The target was nicotinamide-nucleotide adenylyltransferase.

Target sequence: MMRAFYIGRFQPYHFGHHAVITRIAEEVDELVIGIGSAQKSHEATDPFTAGERVLMLYNALENLPVRHYVLPIEDVRYNSIWVHHVASRTPRFDVVYSNNPLVIQLFREAGFCVKESPLYVRERYSGTEIRRRMIAGEKWEHLVPKPVAETIKDIDGITRLRNVSASDSNFSL

Starting nanobody, numbered sequentially: QVQLVESGGALVQPGGSLRLSCAASGFGFSIVLKRWYRQAPGKEREWVAGMDGINGDTSYEDSVKGRFTISRDDARNTVYLQMNSLKPEDTAVYYCNVLTLGEYWGQGTQVTVSS

In silico complex, binder last:
Amino acid sequence: MMRAFYIGRFQPYHFGHHAVITRIAEEVDELVIGIGSAQKSHEATDPFTAGERVLMLYNALENLPVRHYVLPIEDVRYNSIWVHHVASRTPRFDVVYSNNPLVIQLFREAGFCVKESPLYVRERYSGTEIRRRMIAGEKWEHLVPKPVAETIKDIDGITRLRNVSASDSNFSL
Amino acid sequence: QVQLVESGGALVQPGGSLRLSCAASGFGFSIVLKRWYRQAPGKEREWVAGMDGINGDTSYEDSVKGRFTISRDDARNTVYLQMNSLKPEDTAVYYCNVLTLGEYWGQGTQVTVSS
């Protein structure tokens, strides 16, 4: 049995994430998916709650051919304890997939097997670009799995994002 | 190595139909994201249709919805675009696209809708 770990913010989950997960699923028996910065929501850079992100991934990955777990992971103050914090919130895993240099470094120092997941993803497959399109009224739905788009619409997520982005601007002045 | 080869582009009259094919090799085809894009002369490349390999969900650009259909044959590692009720504004080079270890494109196939 080989179990992998993969972590992202998923603000929102998009086809860039989807491609990485499908690739990992070809190599492992189970997948632990961490939702990073789980405590953040209703901010311009982090509009969706951890629960809303869990629902996005649950529905988007319903037919993924490997058993998977979606687990919220809050930030911690000190990087030096972050791997232990992750381990306290997750089943044991045998391999970490990441393209984040800090994540790679911390897990390697802790003695984990780490596979770099270099994915060529054009700028349009980023949370930042997708949120920009949502605010601007530009086309974004084809950049995310259909269930993710449906979840965002069901919670009136575009309105929320626009309102919190305007509020953040006002408060910073 | 990932390779995509499109075929089926042709000159057709308005109202006609075409079926484009994209043969894929070098990866597990069934669960990857499959897409068609097009680029008209002097315009930027635009997304046309997509199929999510995990869920089988399909999606279409508004101007082609109801006229174009994306489908697949996993046994042949092939994705199709059936184009019906073709209009002059559908004239473009059509590109097959997949997202897997990276984003991969075919060479394109020319579709021309003209009387």

Every structure and outcome here was predicted by a model, and none was tested experimentally.

## Mutant 1

Honestly, the Asp52→Gln, Leu101→Arg mutant looked like a large step backward in predicted binding from the starting nanobody, our first reference. Asp52 in CDR2 had hydrogen-bonded to target His18 and rested on Phe15, while Leu101 in CDR3 lay against target Arg23. The mutant could not be placed reliably. An arginine facing Arg23 may have been repelled, but neither mutation was isolated.

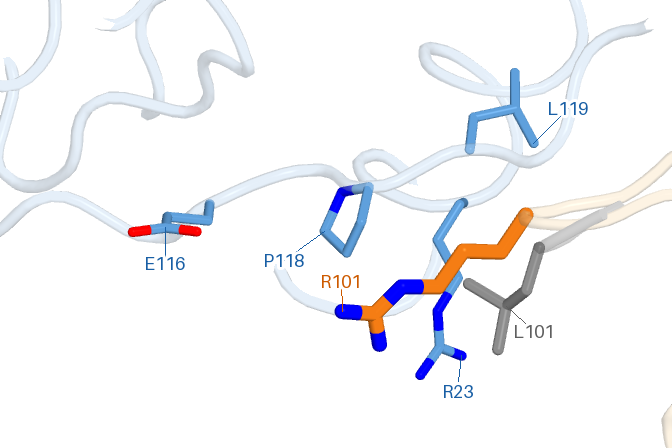
Leu101→Arg overlaid on the reference pose, with the old side chain gray, the new one orange, and target Arg23, Glu116, Pro118 and Leu119 blue. In every panel, a dashed line is a polar contact in that particular model; the text goes by what most predictions agree on, which may be fewer bonds.

## Mutant 2

For Asn55→Gly, the predicted outcome was a loss of affinity. This CDR2 asparagine had hydrogen-bonded to the backbone of target Ala60, whereas glycine only grazed target Asn63. Losing hold of Ala60, perhaps with a looser loop, apparently outweighed new contacts elsewhere.

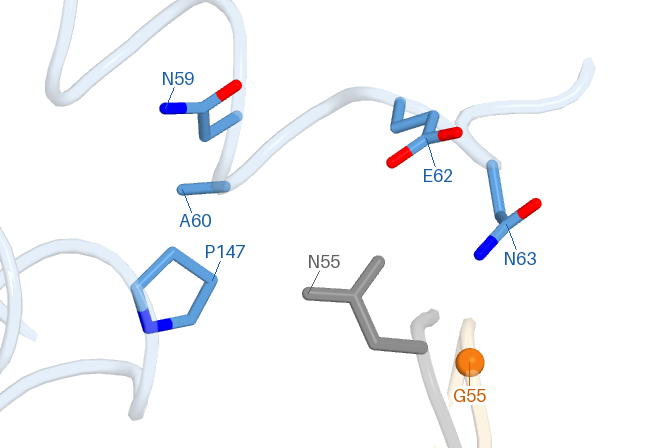
Asn55→Gly near target Ala60, Asn63 and Pro147.

## Mutant 3

Thr100→Ile, when placed in the reference, shifted predicted binding sharply for the worse. Thr100 in CDR3 had only brushed target Ala19 and Leu119, which hardly explained why the mutant lacked a dependable binding mode.

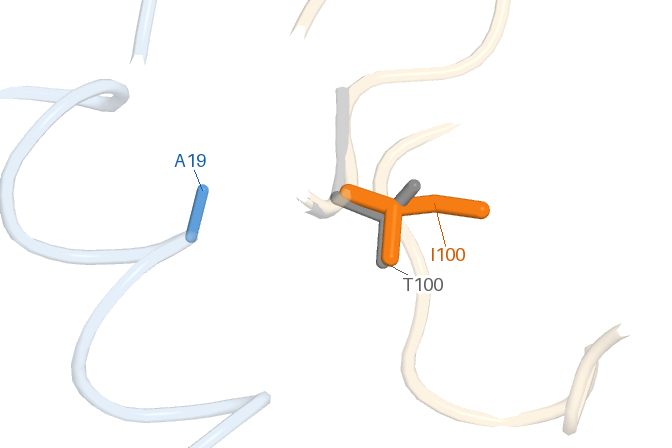
Thr100→Ile beside target Ala19.

## Mutant 4

The Leu33→Gly, Ile54→Val mutant looked like a major setback in the model. Leu33 in CDR1 had leaned on target Phe15, and Ile54 in CDR2 on target His18, Thr22, Leu61, Asn63 and Leu64. Both mutations removed nonpolar surface, but without a trustworthy complex I could blame neither alone.

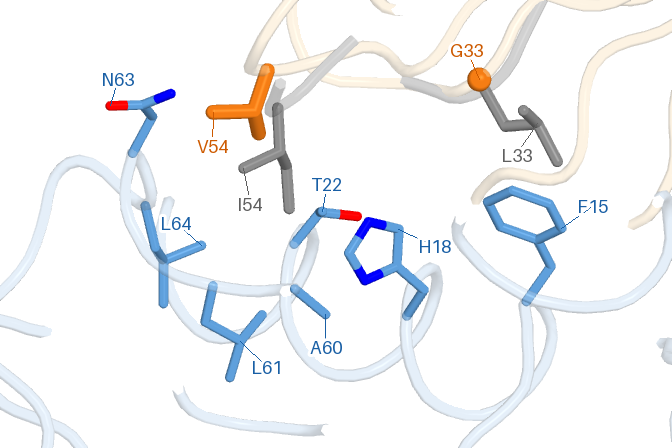
Leu33→Gly and Ile54→Val overlaid on the reference pose, near target Phe15, His18 and Leu61.

## Mutant 5

For Leu33→Thr, the prediction was a large loss of affinity. A shorter, polar side chain replaced the leucine against target Phe15, and no convincing complex emerged. The position was sensitive in this background, though whether through packing or loop shape was unclear.

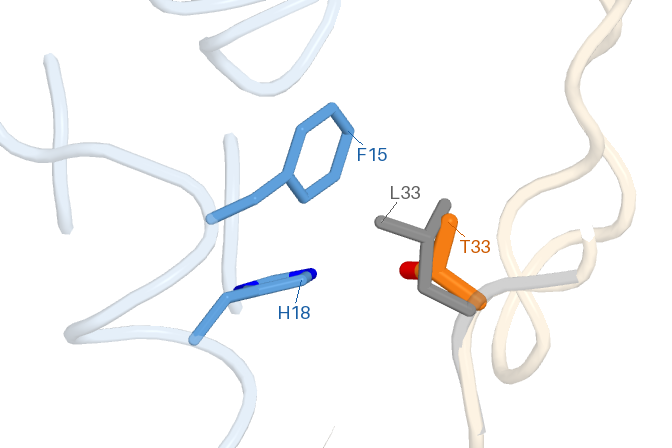
Leu33→Thr overlaid on the reference pose, beside target Phe15 and His18.

## Mutant 6

Putting Asp57→Thr into CDR2 shifted predicted binding favorably, and this mutant became the reference. Aspartate had lain against target Lys146 without a salt bridge. Threonine kept that contact and reached target Pro147, whose ring plausibly suited its methyl group. Nearby, binder Asn55 settled against target Ala60 and Pro147, and binder Ile54 gained a backbone hydrogen bond to target Asn63, although it and Asp52 shed some packing.

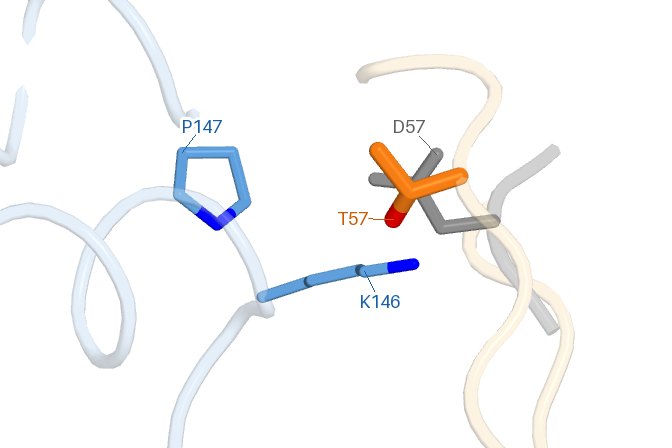
Asp57→Thr with target Lys146 and Pro147.

## Mutant 7

The Phe29→Arg, Ile54→Val mutant looked like an improvement in predicted binding, and both mutations were kept. Phe29 in CDR1 had lacked a stable partner, but arginine lay along target Arg23 despite their like charges. Valine retained target His18, Leu61 and Leu64 and the bond between its backbone and that of Asn63. Binder Ser30 also gained a backbone hydrogen bond to target Glu26, and binder Leu101 reached target Ala19 and Val20. Broader coverage of that helix may have explained the gain.

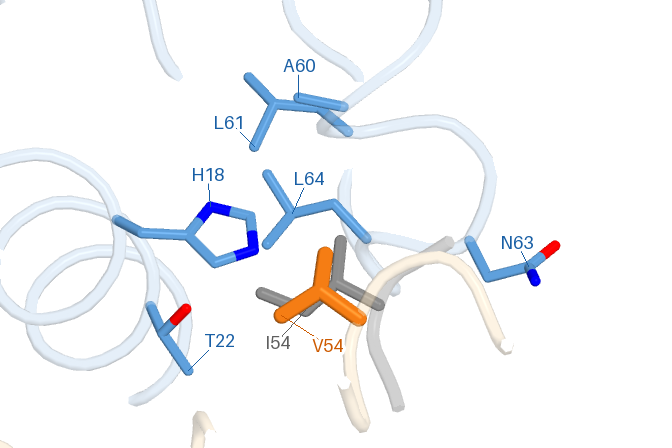
Ile54→Val among target His18, Leu61, Asn63 and Leu64.

## Mutant 8

For Asn55→Ala with Gly102→Thr, the predicted outcome was a gain of affinity, making this the reference. Alanine stayed against target Ala60 and Pro147 and bonded to the Ala60 backbone through its own, so the side-chain amide seemed dispensable. Unlike the earlier glycine, it offered a methyl group for packing. In CDR3, Thr102 just skimmed target Val121, where glycine had made no lasting contact. The two contributions could not be separated.

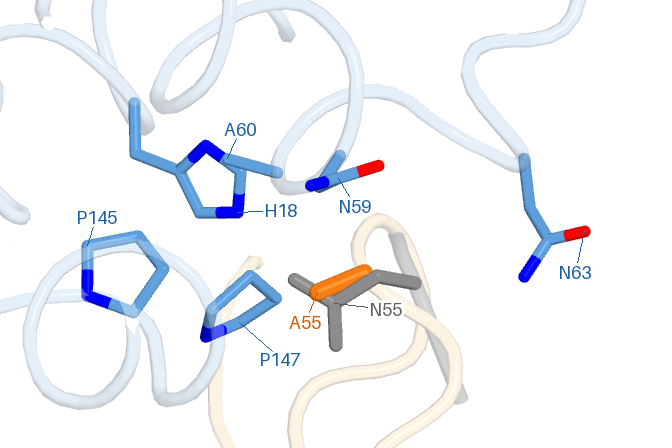
Asn55→Ala near target Ala60, Asn63 and Pro147.

## Mutant 9

Val32→Asn and Asp52→Met, placed together in the reference, severely weakened predicted binding. Val32 in CDR1 had nestled among target Phe15, His18, Ala19 and Thr22, and binder Asp52 had hydrogen-bonded to that histidine. With no reliable complex, I could only suspect the cost of burying a polar amide, losing the bond, or both.

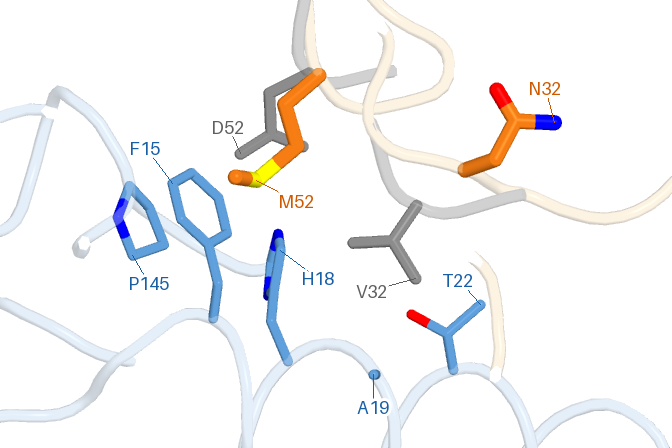
Val32→Asn and Asp52→Met overlaid on the reference pose, near target Phe15, His18, Ala19 and Thr22.

## Mutant 10

Honestly, the Thr58→Leu mutant looked like a wash in the model and was not kept. Either residue at this CDR2 position bonded to target Lys146 through the binder backbone, which probably explained the indifference.

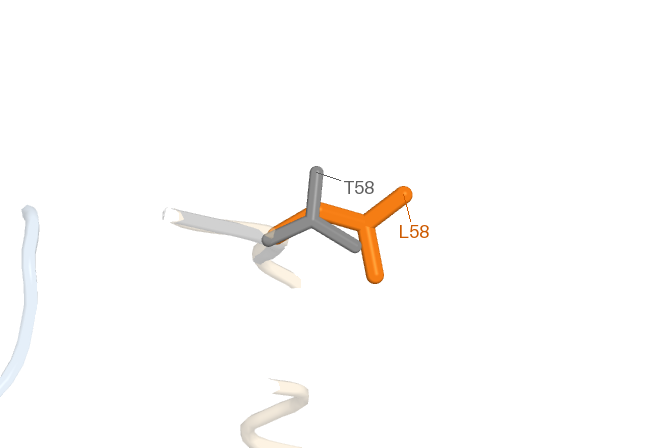
Thr58→Leu, with no target residue near enough to draw.

## Mutant 11

For Val54→Ile with Leu101→Asn, predicted affinity was essentially unchanged, and the reference stood. Isoleucine added contact with target Thr22. Asparagine gave up leucine's packing against target Ala19, Val20, Arg23 and Pro118 for contact and a backbone hydrogen bond with target Tyr120. These changes may have cancelled, or each mattered little.

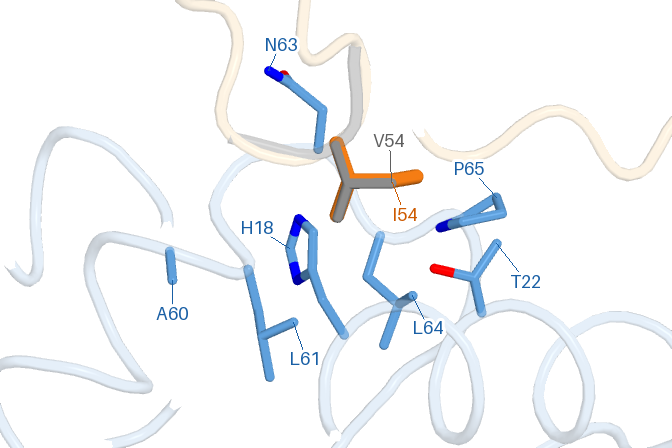
Val54→Ile among target His18, Thr22, Leu61 and Leu64.

## Mutant 12

Leu33→Gly and Gly53→Leu together shifted predicted binding favorably and were carried forward. Position 33 lost its contact with target Phe15, while Leu53 in CDR2, like the glycine before it, scarcely reached target Asn63. Elsewhere, binder Arg29 gained packing with target Arg23 and binder Ser30 a hydrogen bond to target Glu26, while binder Leu99 left target Tyr125.

The mutated residues' own contacts did not explain this. Leu33→Gly had fared badly in mutant 4, so its effect may have depended on the accompanying mutation or on those accumulated since.

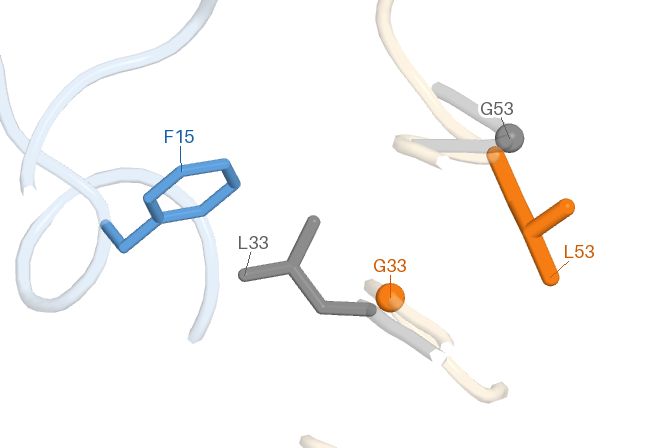
Leu33→Gly and Gly53→Leu with target Phe15.

## Mutant 13

The Ser30→Gly, Val54→Ile mutant looked level with the reference in predicted binding and was set aside. Glycine in CDR1 preserved the backbone bond to target Glu26 but lost serine's additional hydrogen bond and packing, and binder Arg29 slipped off target Arg23. Isoleucine again reached target Thr22, possibly compensating.

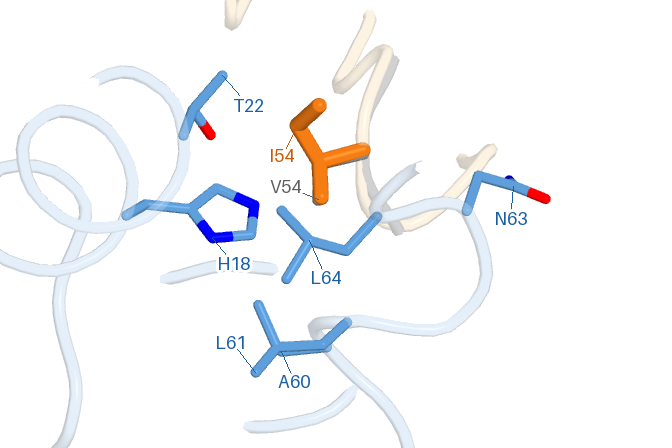
Val54→Ile beside target His18, Thr22 and Asn63.

## Mutant 14

For Lys34→Met, the prediction was no real change in affinity, so lysine stayed. Neither side chain at this CDR1 position engaged the target consistently.

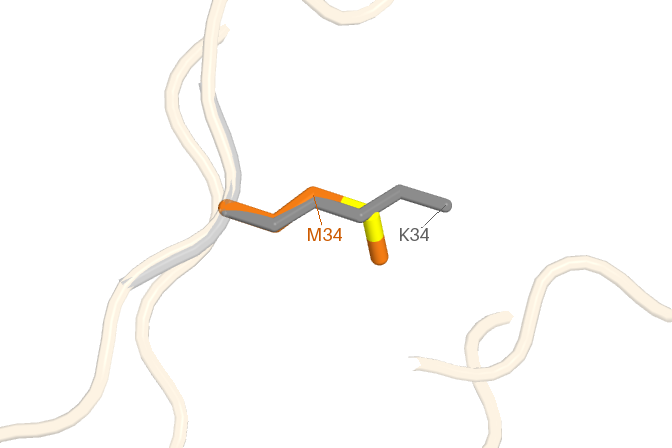
Lys34→Met, with no target residue within drawing range.

## Mutant 15

Leu101→Asn, placed alone in the reference, left predicted binding about where it was and was not adopted. Leucine's packing against target Ala19, Val20, Arg23 and Pro118 dwindled to glancing contact with Ala19 and Tyr120. As mutant 11 had suggested, this well-seated leucine apparently contributed less than its contacts implied.

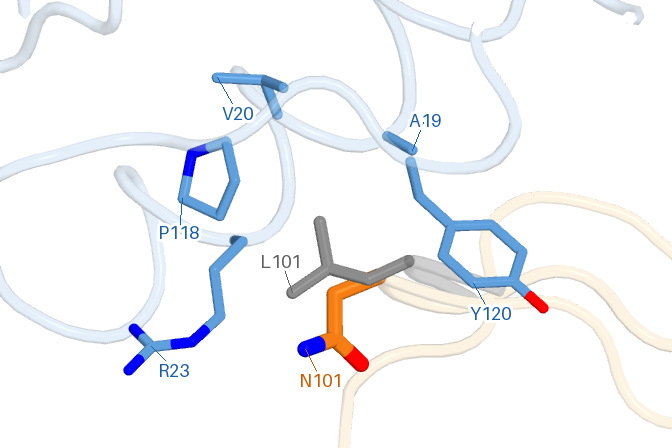
Leu101→Asn near target Ala19, Val20, Arg23, Pro118 and Tyr120.

## Mutant 16

The Arg29→Trp, Glu103→Phe mutant looked like a big step backward in predicted binding and was dropped. Arg29 had formed a salt bridge with target Glu26. Glu103 in CDR3 had formed salt bridges with target Arg122 and Arg124 and hydrogen-bonded to Tyr125. Neutral aromatics could not replace those charge pairs, a plausible reason why no credible complex emerged, though either mutation might have been responsible.

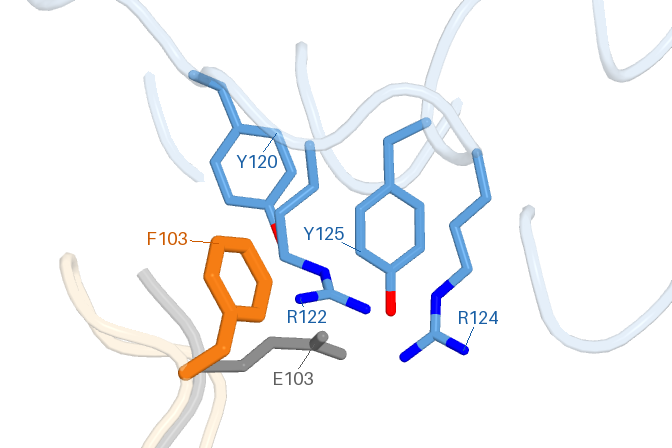
Glu103→Phe overlaid on the reference pose, near target Tyr120, Arg122, Arg124 and Tyr125.

## The final design

Mutant 12 was the best overall, with predicted binding far better than at the start. It carried Phe29→Arg, Leu33→Gly, Gly53→Leu, Ile54→Val, Asn55→Ala, Asp57→Thr and Gly102→Thr.

Final sequence: QVQLVESGGALVQPGGSLRLSCAASGFGRSIVGKRWYRQAPGKEREWVAGMDLVAGTTSYEDSVKGRFTISRDDARNTVYLQMNSLKPEDTAVYYCNVLTLTEYWGQGTQVTVSS

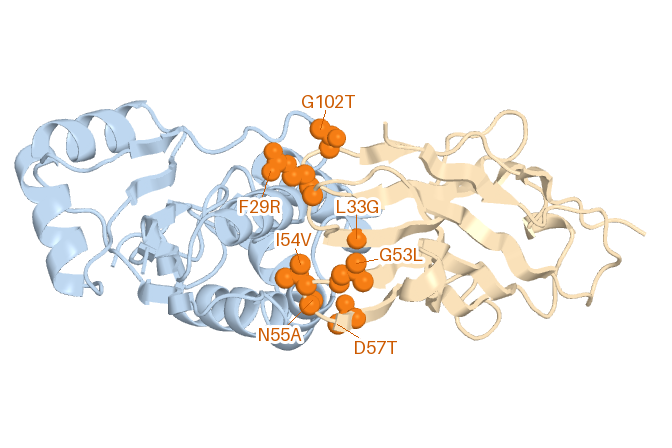
The final complex, with the target pale blue, the binder pale orange and the mutated side chains as orange spheres.

The predictions favored compact side chains at binder positions 54, 55 and 57. Valine or isoleucine at 54 fitted target His18, Leu61 and Leu64, alanine at 55 fitted target Ala60 and Pro147, and threonine at 57, the only gain isolated by a single mutation, met target Lys146 and Pro147. Backbone hydrogen bonds from binder positions 54, 55 and 58 accompanied this packing, while nonpolar Val32 and Leu99 covered target Phe15.

Around these, the favored designs offered complementary polar groups: Asp52 for target His18, Arg29 and Ser30 for target Glu26, Arg35 for target Tyr125, Glu103 for target Arg122 and Arg124, and framework Glu46 and Glu61 for target Lys139. None of these pairings was tested singly. Binder positions 34, 58 and 101 each tolerated a substitution without benefit.

The predictions disfavored glycine at binder position 55, isoleucine at 100 and threonine at 33, and accepted glycine at 33 only in the later background with Leu53. They also went strongly against every double mutant that removed Asp52 or Glu103, which argued for keeping both acids.